# Designing a minibinder against a ferredoxin subunit

The target is the ferredoxin subunit of a non-heme iron oxygenase from the Terrabacteria group. The binding site consists mostly of loops, chiefly one exposed stretch where leucines and prolines lie among positively charged side chains.

Target sequence: MTIHATSEIDLGPAEMAPPGTVRTFERNSARIAVYNVAGQLFAMDDLCTHDEAFLSDGDFDPSTRTVRCPRHSSRFDLTTGRPKSLPALRPVRTYPARIVDGRIKVGWDP

Starting binder, 87 residues: MRRRGILRIEQIQIDENGKETDKTLLFELNFYVEDGEVFPAEDNEDFYDKMERIFEEADPGDRLTYRIILEDEKGKKYIFNISYYVN

Folding the sequences together gives this model.
């Protein structure tokens, strides 16, 4: 599920999330993971839908734009937040993300 | 080739003491295994679209508990329980 943002939050300089990496940010009681695939940003809630693990600790695959939960091995699509493999059944929330003037901006709807 | 079998997903009702009181079969379809991961063999988007509708239609405050049953070609069963809170 991608939120319908009415504002953007600034997560910091673009250098904090270089290509091929995942970085986490805590804002407004949410832990957000930002994945950089060759300059394109994907942002999702970091807490796996089982509430027991952080996706950022899992296996990030830039070539398929997926991440595998380290606890239950479920794979999630970074574009949509949808599970691609079992046992996960529920998507992770996604956020629009971009680099603006050297800053990481994510869409946010308080 | 790919390992395969039958995937069943049941929604189960659990009372305040943790006892199963009812169950409903939601899905019965094939699965396959690739690189150690389990996939529904039907159109992945169709299956997950249906799951998303179930979560979207649930009442806030509900706990949804599912039993995922995989039965391989040799008849061996693997069972997972998973619960979600509806906010």
């Amino acid at each position: 599920m991608t939120i319908h943002a009415t504002s953007e939050i600034d997560l910091g300089p673009a250098e904090m999330a270089p290509p091929g990496t995942v970085r986490t940010f805590e804002r407004n009681s949410a832990r957000i993971a930002v994945y950089n695939v060759a300059g394109q940003l994907f942002a999702m809630d970091d807490l796996c839908t089982h509430d027991e693990a952080f996706l950022s600790d899992g296996d990030f695959d830039p070539s398929t734009r997926t991440v595998r939960c380290p606890r239950h091995s479920s794979r999630f699509d970074l574009t949509t937040g949808r599970p691609k493999s079992l046992p996960a059944l529920r998507p992770v929330r996604t956020y629009p993300a971009r680099i603006v003037d050297g800053r990481i901006k994510v869409g946010w709807d308080p | 080739m790919r390992r395969r079998g039958i995937l069943r997903i049941e929604q189960i009702q659990i009372d305040e003491n943790g006892k199963e009181t009812d169950k409903t079969l939601l899905f019965e379809l094939n699965f396959y295994v690739e690189d150690g991961e389990v996939f529904p063999a039907e159109d992945n988007e169709d299956f997950y679209d249906k799951m998303e509708r179930i979560f979207e239609e649930a009442d806030p405050g509900d706990r949804l508990t599912y039993r995922i049953i995989l039965e391989d070609e040799k008849g061996k069963k693997y069972i997972f329980n998973i619960s979600y809170y509806v906010n």

All structures and shifts in binding described here come from computation, with no experimental confirmation. Each variant is built on and compared with the baseline, the best design so far. Changes always refer to binder residues.

## F39Q/Y48H/I82D

Problem: Binder F39 rests on target K84 and S85, helix residue Y48 on target P83 and K84, and I82 on target H50. What happens when all three become more polar?

Solution: The modelled interaction gets weaker, so the baseline stays. No reliable binding arrangement emerges. Lost nonpolar surface is a plausible cause, but no single change can be blamed.

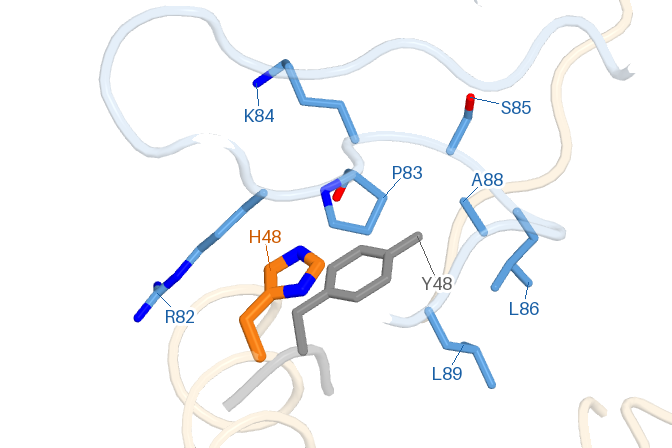
Y48H near target R82–L86, A88 and L89, with the old side chain gray, the new one orange and target residues blue. In every panel, a dashed line is a polar contact in that particular model; the discussion ignores those that don't recur across predictions.

## F39W/F55W/Y84Q

Problem: Binder F39 meets target K84 and S85, and F55 meets target L89 and R90. Binder Y84 lies against target T49, L89 and R90, hydrogen bonding to the L89 backbone. How do two tryptophans and a glutamine fare?

Solution: Predicted binding weakens, and the variant is dropped. Both tryptophans keep the old contacts, and W39 adds target R75, but Q84 finds no steady partner. Losing the tyrosine's packing and hydrogen bond probably outweighs the gains.

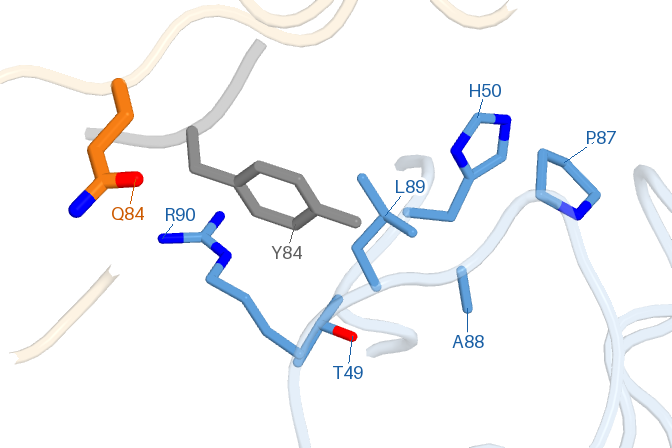
Y84Q beside target T49, H50 and P87–R90.

## F39T/D49W/Y84M

Problem: Binder D49 forms a salt bridge with target R82, while F39 covers target K84 and S85, and Y84 sits on target T49, L89 and R90. What follows from replacing all three?

Solution: The modelled interaction gets much weaker, leaving the baseline in place. The binder cannot be placed with confidence, perhaps because two rings and a charge pair disappear together.

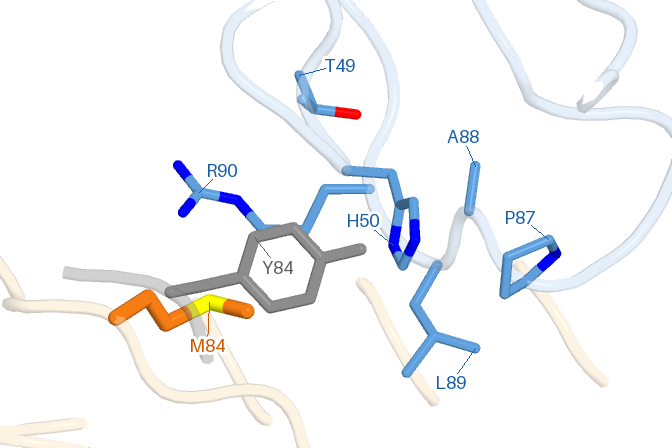
Y84M with target T49, H50 and P87–R90.

## D35I/Y48F/I68F

Problem: Binder loop residue D35 only grazes target R68. Y48 contacts target P83 and K84, and binder I68 contacts target P87 and L89. What does a more hydrophobic trio do?

Solution: It is rejected, with far weaker predicted binding and no dependable pose. F68 may crowd the interface, or the hydroxyl of Y48 may be missed, but the effects cannot be separated.

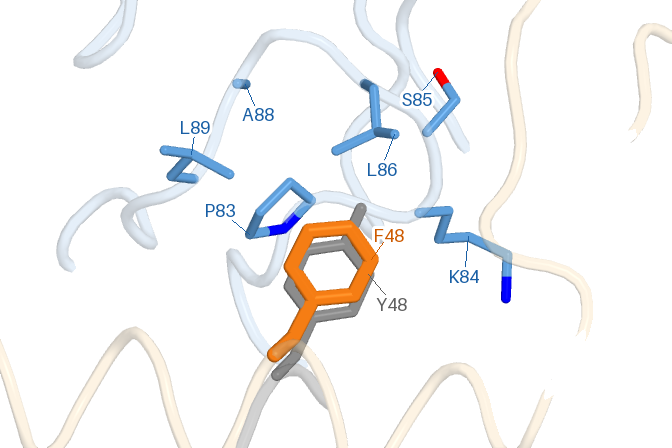
Y48F alongside target P83–L86, A88 and L89.

## V38P/E45H

Problem: Binder strand residue V38 packs against target L86, and their backbones share a hydrogen bond. E45 has only a glancing contact with target R82. How do proline and histidine compare?

Solution: The computed interaction weakens sharply, and neither change is kept. The pose is uncertain. Proline lacks a backbone NH and suits strands poorly, so it likely disrupts the pairing with L86.

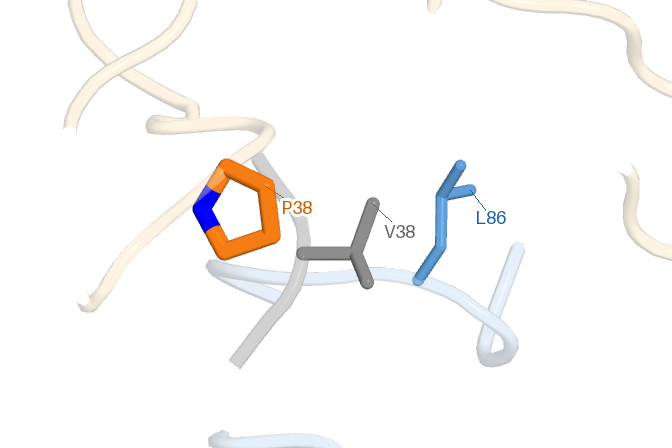
V38P next to target L86.

## F39Y/N44E

Problem: Binder F39 lies on target K84 and S85, and N44 brushes K84. What comes of adding a hydroxyl and a negative charge near this lysine?

Solution: The modelled interaction is essentially unchanged, so the baseline holds. Y39 packs as phenylalanine does, while E44 makes no lasting contact. A nearby opposite charge does not guarantee a salt bridge.

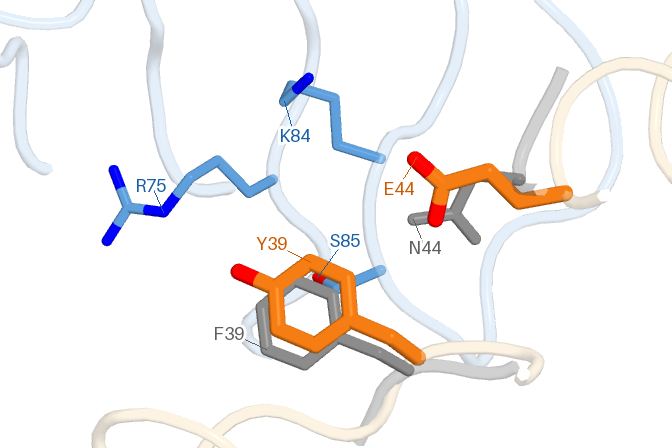
F39Y and N44E near target R75, K84 and S85.

## N44D/E52F

Problem: Binder N44 is at the fringe of target K84. On the same helix, E52 pairs with target R82 and touches target P91. What is the effect of aspartate and phenylalanine here?

Solution: Predicted strength stays level, and the baseline remains. D44 has no steady partner. F52 gives up the salt bridge but packs on target M1 and P91, which may compensate.

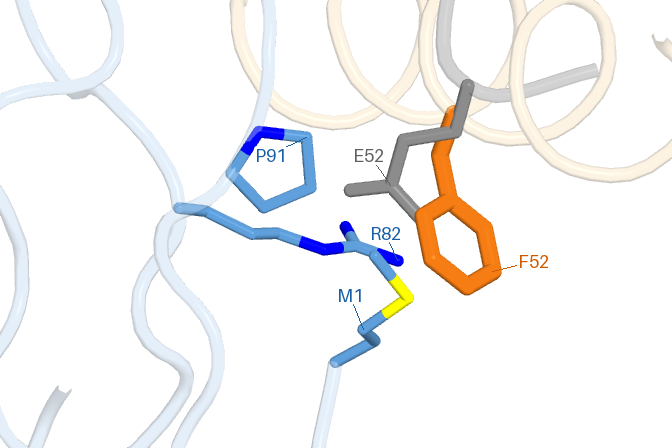
E52F with target M1, R82 and P91.

## L7I/E52R/F55I

Problem: Binder L7 touches target L86, E52 forms its salt bridge with target R82, and F55 covers target L89 and R90. How do two isoleucines and a charge reversal perform?

Solution: The modelled interaction gets weaker, and the changes are discarded. With no trustworthy pose, repulsion between R52 and target R82 and poorer coverage of L89 remain only possible explanations.

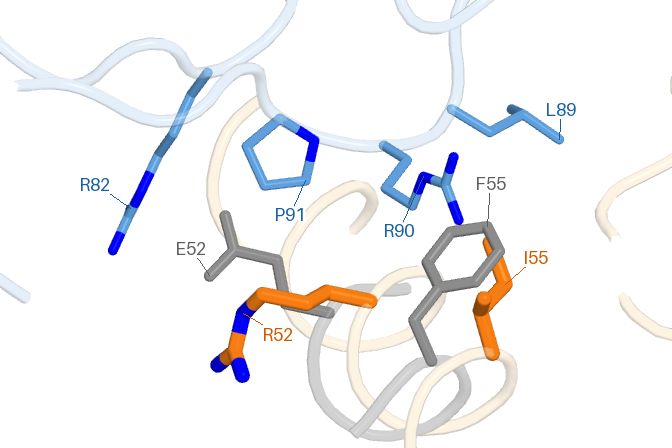
F55I and E52R facing target R82 and L89–P91.

## V38L/E52Q/F55K

Problem: Binder V38 pairs with target L86, E52 with target R82, and F55 rests on target L89 and R90. What do leucine, glutamine and lysine bring?

Solution: They bring a much weaker predicted interaction and no convincing placement, so the baseline stands. K55 is a reasonable suspect, since it puts positive charge where a ring meets a leucine and an arginine.

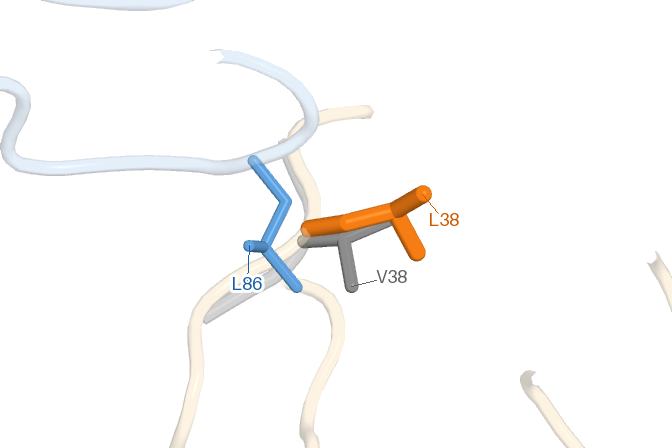
V38L beside target L86.

## E37Q/F39Y

Problem: Binder E37 contacts target R68, forms a salt bridge with target R75 and hydrogen bonds to target S85. F39 lies on target K84 and S85. What happens with a neutral amide and a tyrosine?

Solution: Computed binding hardly moves, and the baseline is retained. Y39 preserves the packing. Q37 hydrogen bonds to target R75, S85 and the S73 backbone, apparently making up for the lost charge.

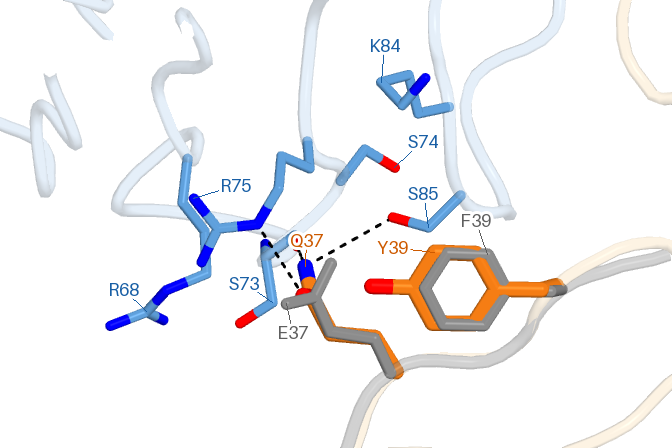
E37Q and F39Y near target R68, S73–R75, K84 and S85.

## E37R/E52D

Problem: Binder E37 and E52 form salt bridges with target R75 and R82, respectively. What if the first reverses charge and the second shortens?

Solution: The modelled interaction weakens, so neither change carries forward. D52 keeps its salt bridge, but R37 places positive charge close to target R75. That repulsion is the likelier cause, although binder Y85 also loses its backbone hydrogen bond to target R90.

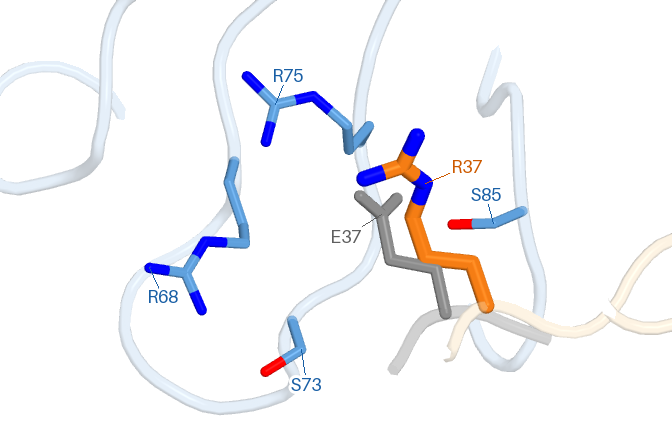
E37R among target R68, S73, R75 and S85.

## V38F/F39Y

Problem: Binder V38 has both side-chain and backbone contact with target L86, and neighbouring F39 sits on target K84 and S85. How does a phenylalanine–tyrosine pair compare?

Solution: The modelled interaction gets stronger, and this variant becomes the baseline. Both positions keep their contacts. Elsewhere, binder F47 reaches target L86, F80 reaches target P87, and N44 hydrogen bonds to the target K84 backbone, though Y85 loses its bond to target R90. Earlier variants containing F39Y were level, which suggests, without isolating it, that F38 improves packing around L86.

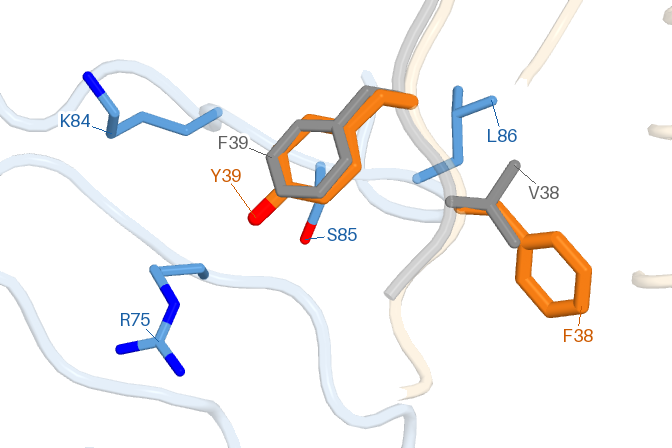
V38F and F39Y against target R75 and K84–L86.

## F38V/P40L

Problem: Binder F38 and P40 both press on target L86. What results from restoring valine and replacing the proline with leucine?

Solution: Predicted binding is weaker, so F38 and P40 stay. V38 still pairs with L86, and L40 gains a backbone hydrogen bond to target K84. However, L40 does not pack on L86, and binder E37 loses target R68 and R75. The strand may shift unfavorably.

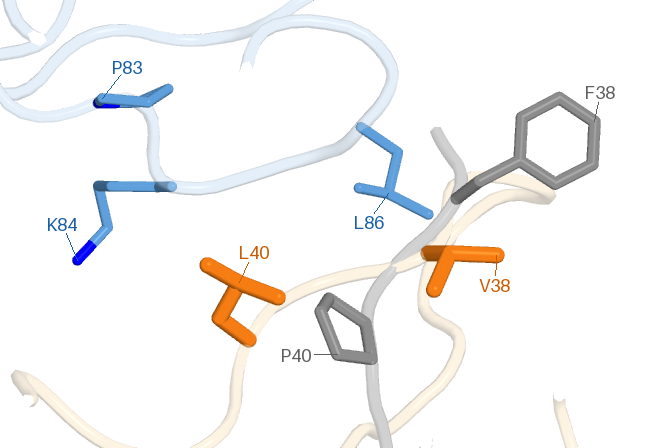
F38V and P40L with target P83, K84 and L86.

## P40D/E52D/F80L

Problem: Binder P40 contacts target L86, E52 contacts target R82 and P91, and F80 contacts target P87. How do two aspartates and a leucine fare?

Solution: The computed interaction becomes far weaker, with no credible pose, and the variant is set aside. D52 has kept its salt bridge before, so suspicion falls more on the charge beside L86 or the missing ring at P87.

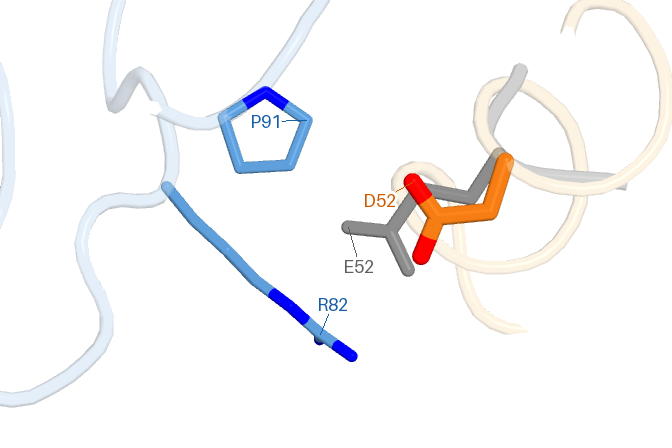
E52D near target R82 and P91.

## T21I/P40V/F80Y

Problem: Binder T21 has no steady target contact, P40 rests on target L86, and F80 rests on target P87. What do isoleucine, valine and tyrosine do?

Solution: They strengthen the modelled interaction, and all three enter the baseline. I21 has no steady contact either, and V40 only skims L86, but Y80 spans target H72 and P87. Binder Y48 gives up target R82 while gaining packing on target L89 and hydrogen bonds to the L86 and A88 backbone. Binder Y84 loses a bond to the target R90 backbone. The closer fit of Y48 and Y80 may explain the gain, though no change is tested alone.

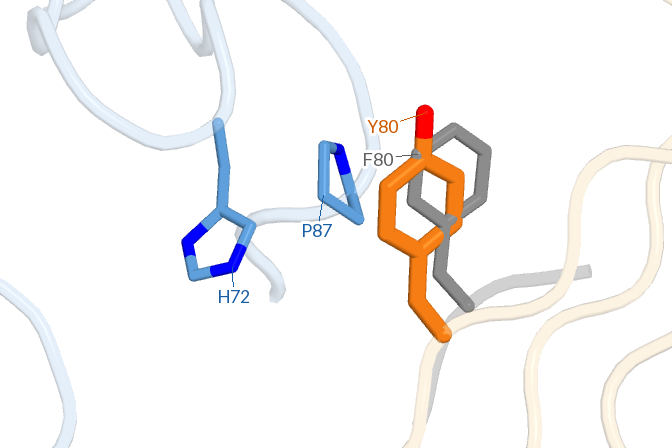
F80Y beside target H72 and P87.

## F55Y/Y84F/V86L

Problem: Binder F55 covers target L89 and R90, Y84 hydrogen bonds to the L89 backbone and packs around it, and V86 just reaches R90. What if the hydroxyl moves between rings and the valine grows?

Solution: Binding is predicted to weaken, and the baseline is unchanged. Y55 picks up a hydrogen bond to the target L89 backbone, but F84 retains only target R90, and binder L86 has no steady contact. The hydroxyl of Y84 probably holds its ring against target T49 and L89.

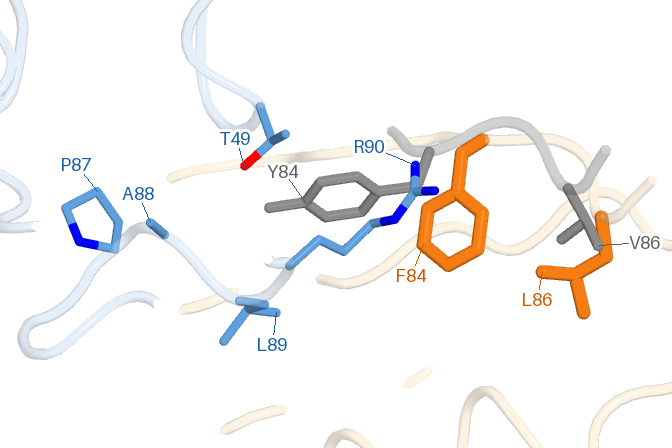
Y84F and V86L near target T49 and P87–R90.

## F38L/D49A

Problem: Binder F38 pairs with and packs on target L86, while D49 forms a salt bridge with target R82. What happens with leucine and alanine?

Solution: The modelled interaction gets weaker, and both changes are dropped. L38 keeps the L86 contacts, but A49 scarcely reaches R82. Binder Y48 also loses target L89, and Y80 loses target H72. The missing salt bridge and the smaller side chain at 38 could each contribute.

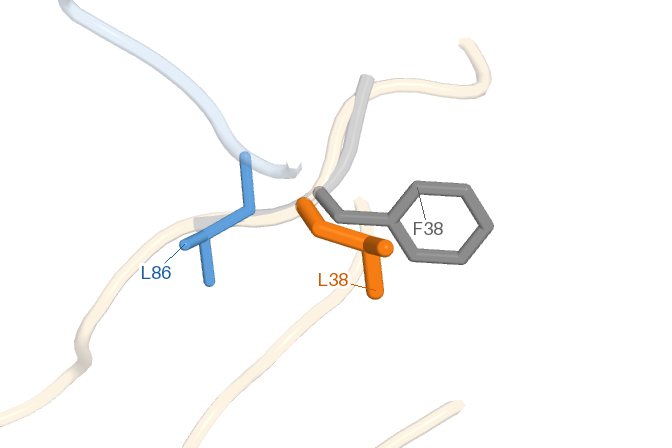
F38L against target L86.

## What this target wants from a binder

The best design carries T21I/V38F/F39Y/P40V/F80Y. Its predicted interaction is much stronger than that of the starting binder, and its interface is modelled with confidence.

Final sequence: MRRRGILRIEQIQIDENGKEIDKTLLFELNFYVEDGEFYVAEDNEDFYDKMERIFEEADPGDRLTYRIILEDEKGKKYIYNISYYVN

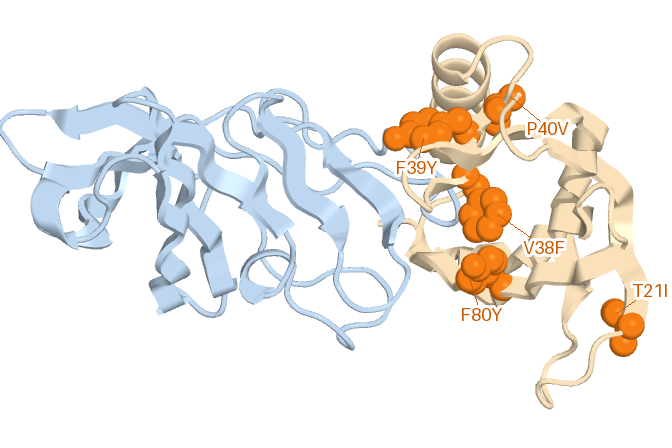
The final complex, with the target pale blue, the binder pale orange and side chains that differ from the start as orange spheres.

The predictions favor hydrophobic coverage of target L86, P87 and L89, secured by hydrogen bonds to that loop's backbone. Binder position 38 pairs with L86 and does best with phenylalanine, supported by binder L7 and F47. Binder Y48, M51, F55, Y66, I68 and Y84 surround target L89. Tyrosine suits positions 48 and 84, where it both packs and hydrogen bonds, and position 80, where it spans target H72 and P87. Position 39 accepts phenylalanine or tyrosine over target K84 and S85.

At the edges, the predictions favor acidic partners for the target's arginines: binder E37 for R68 and R75, and binder D49 for R82. Glutamine at 37 appears tolerable, as does phenylalanine at 52. They argue against positive charge at binder positions 37, 52 and 55, proline at 38, aspartate at 40, and replacing Y48 or Y84, although each of these cautions rests on variants with several changes.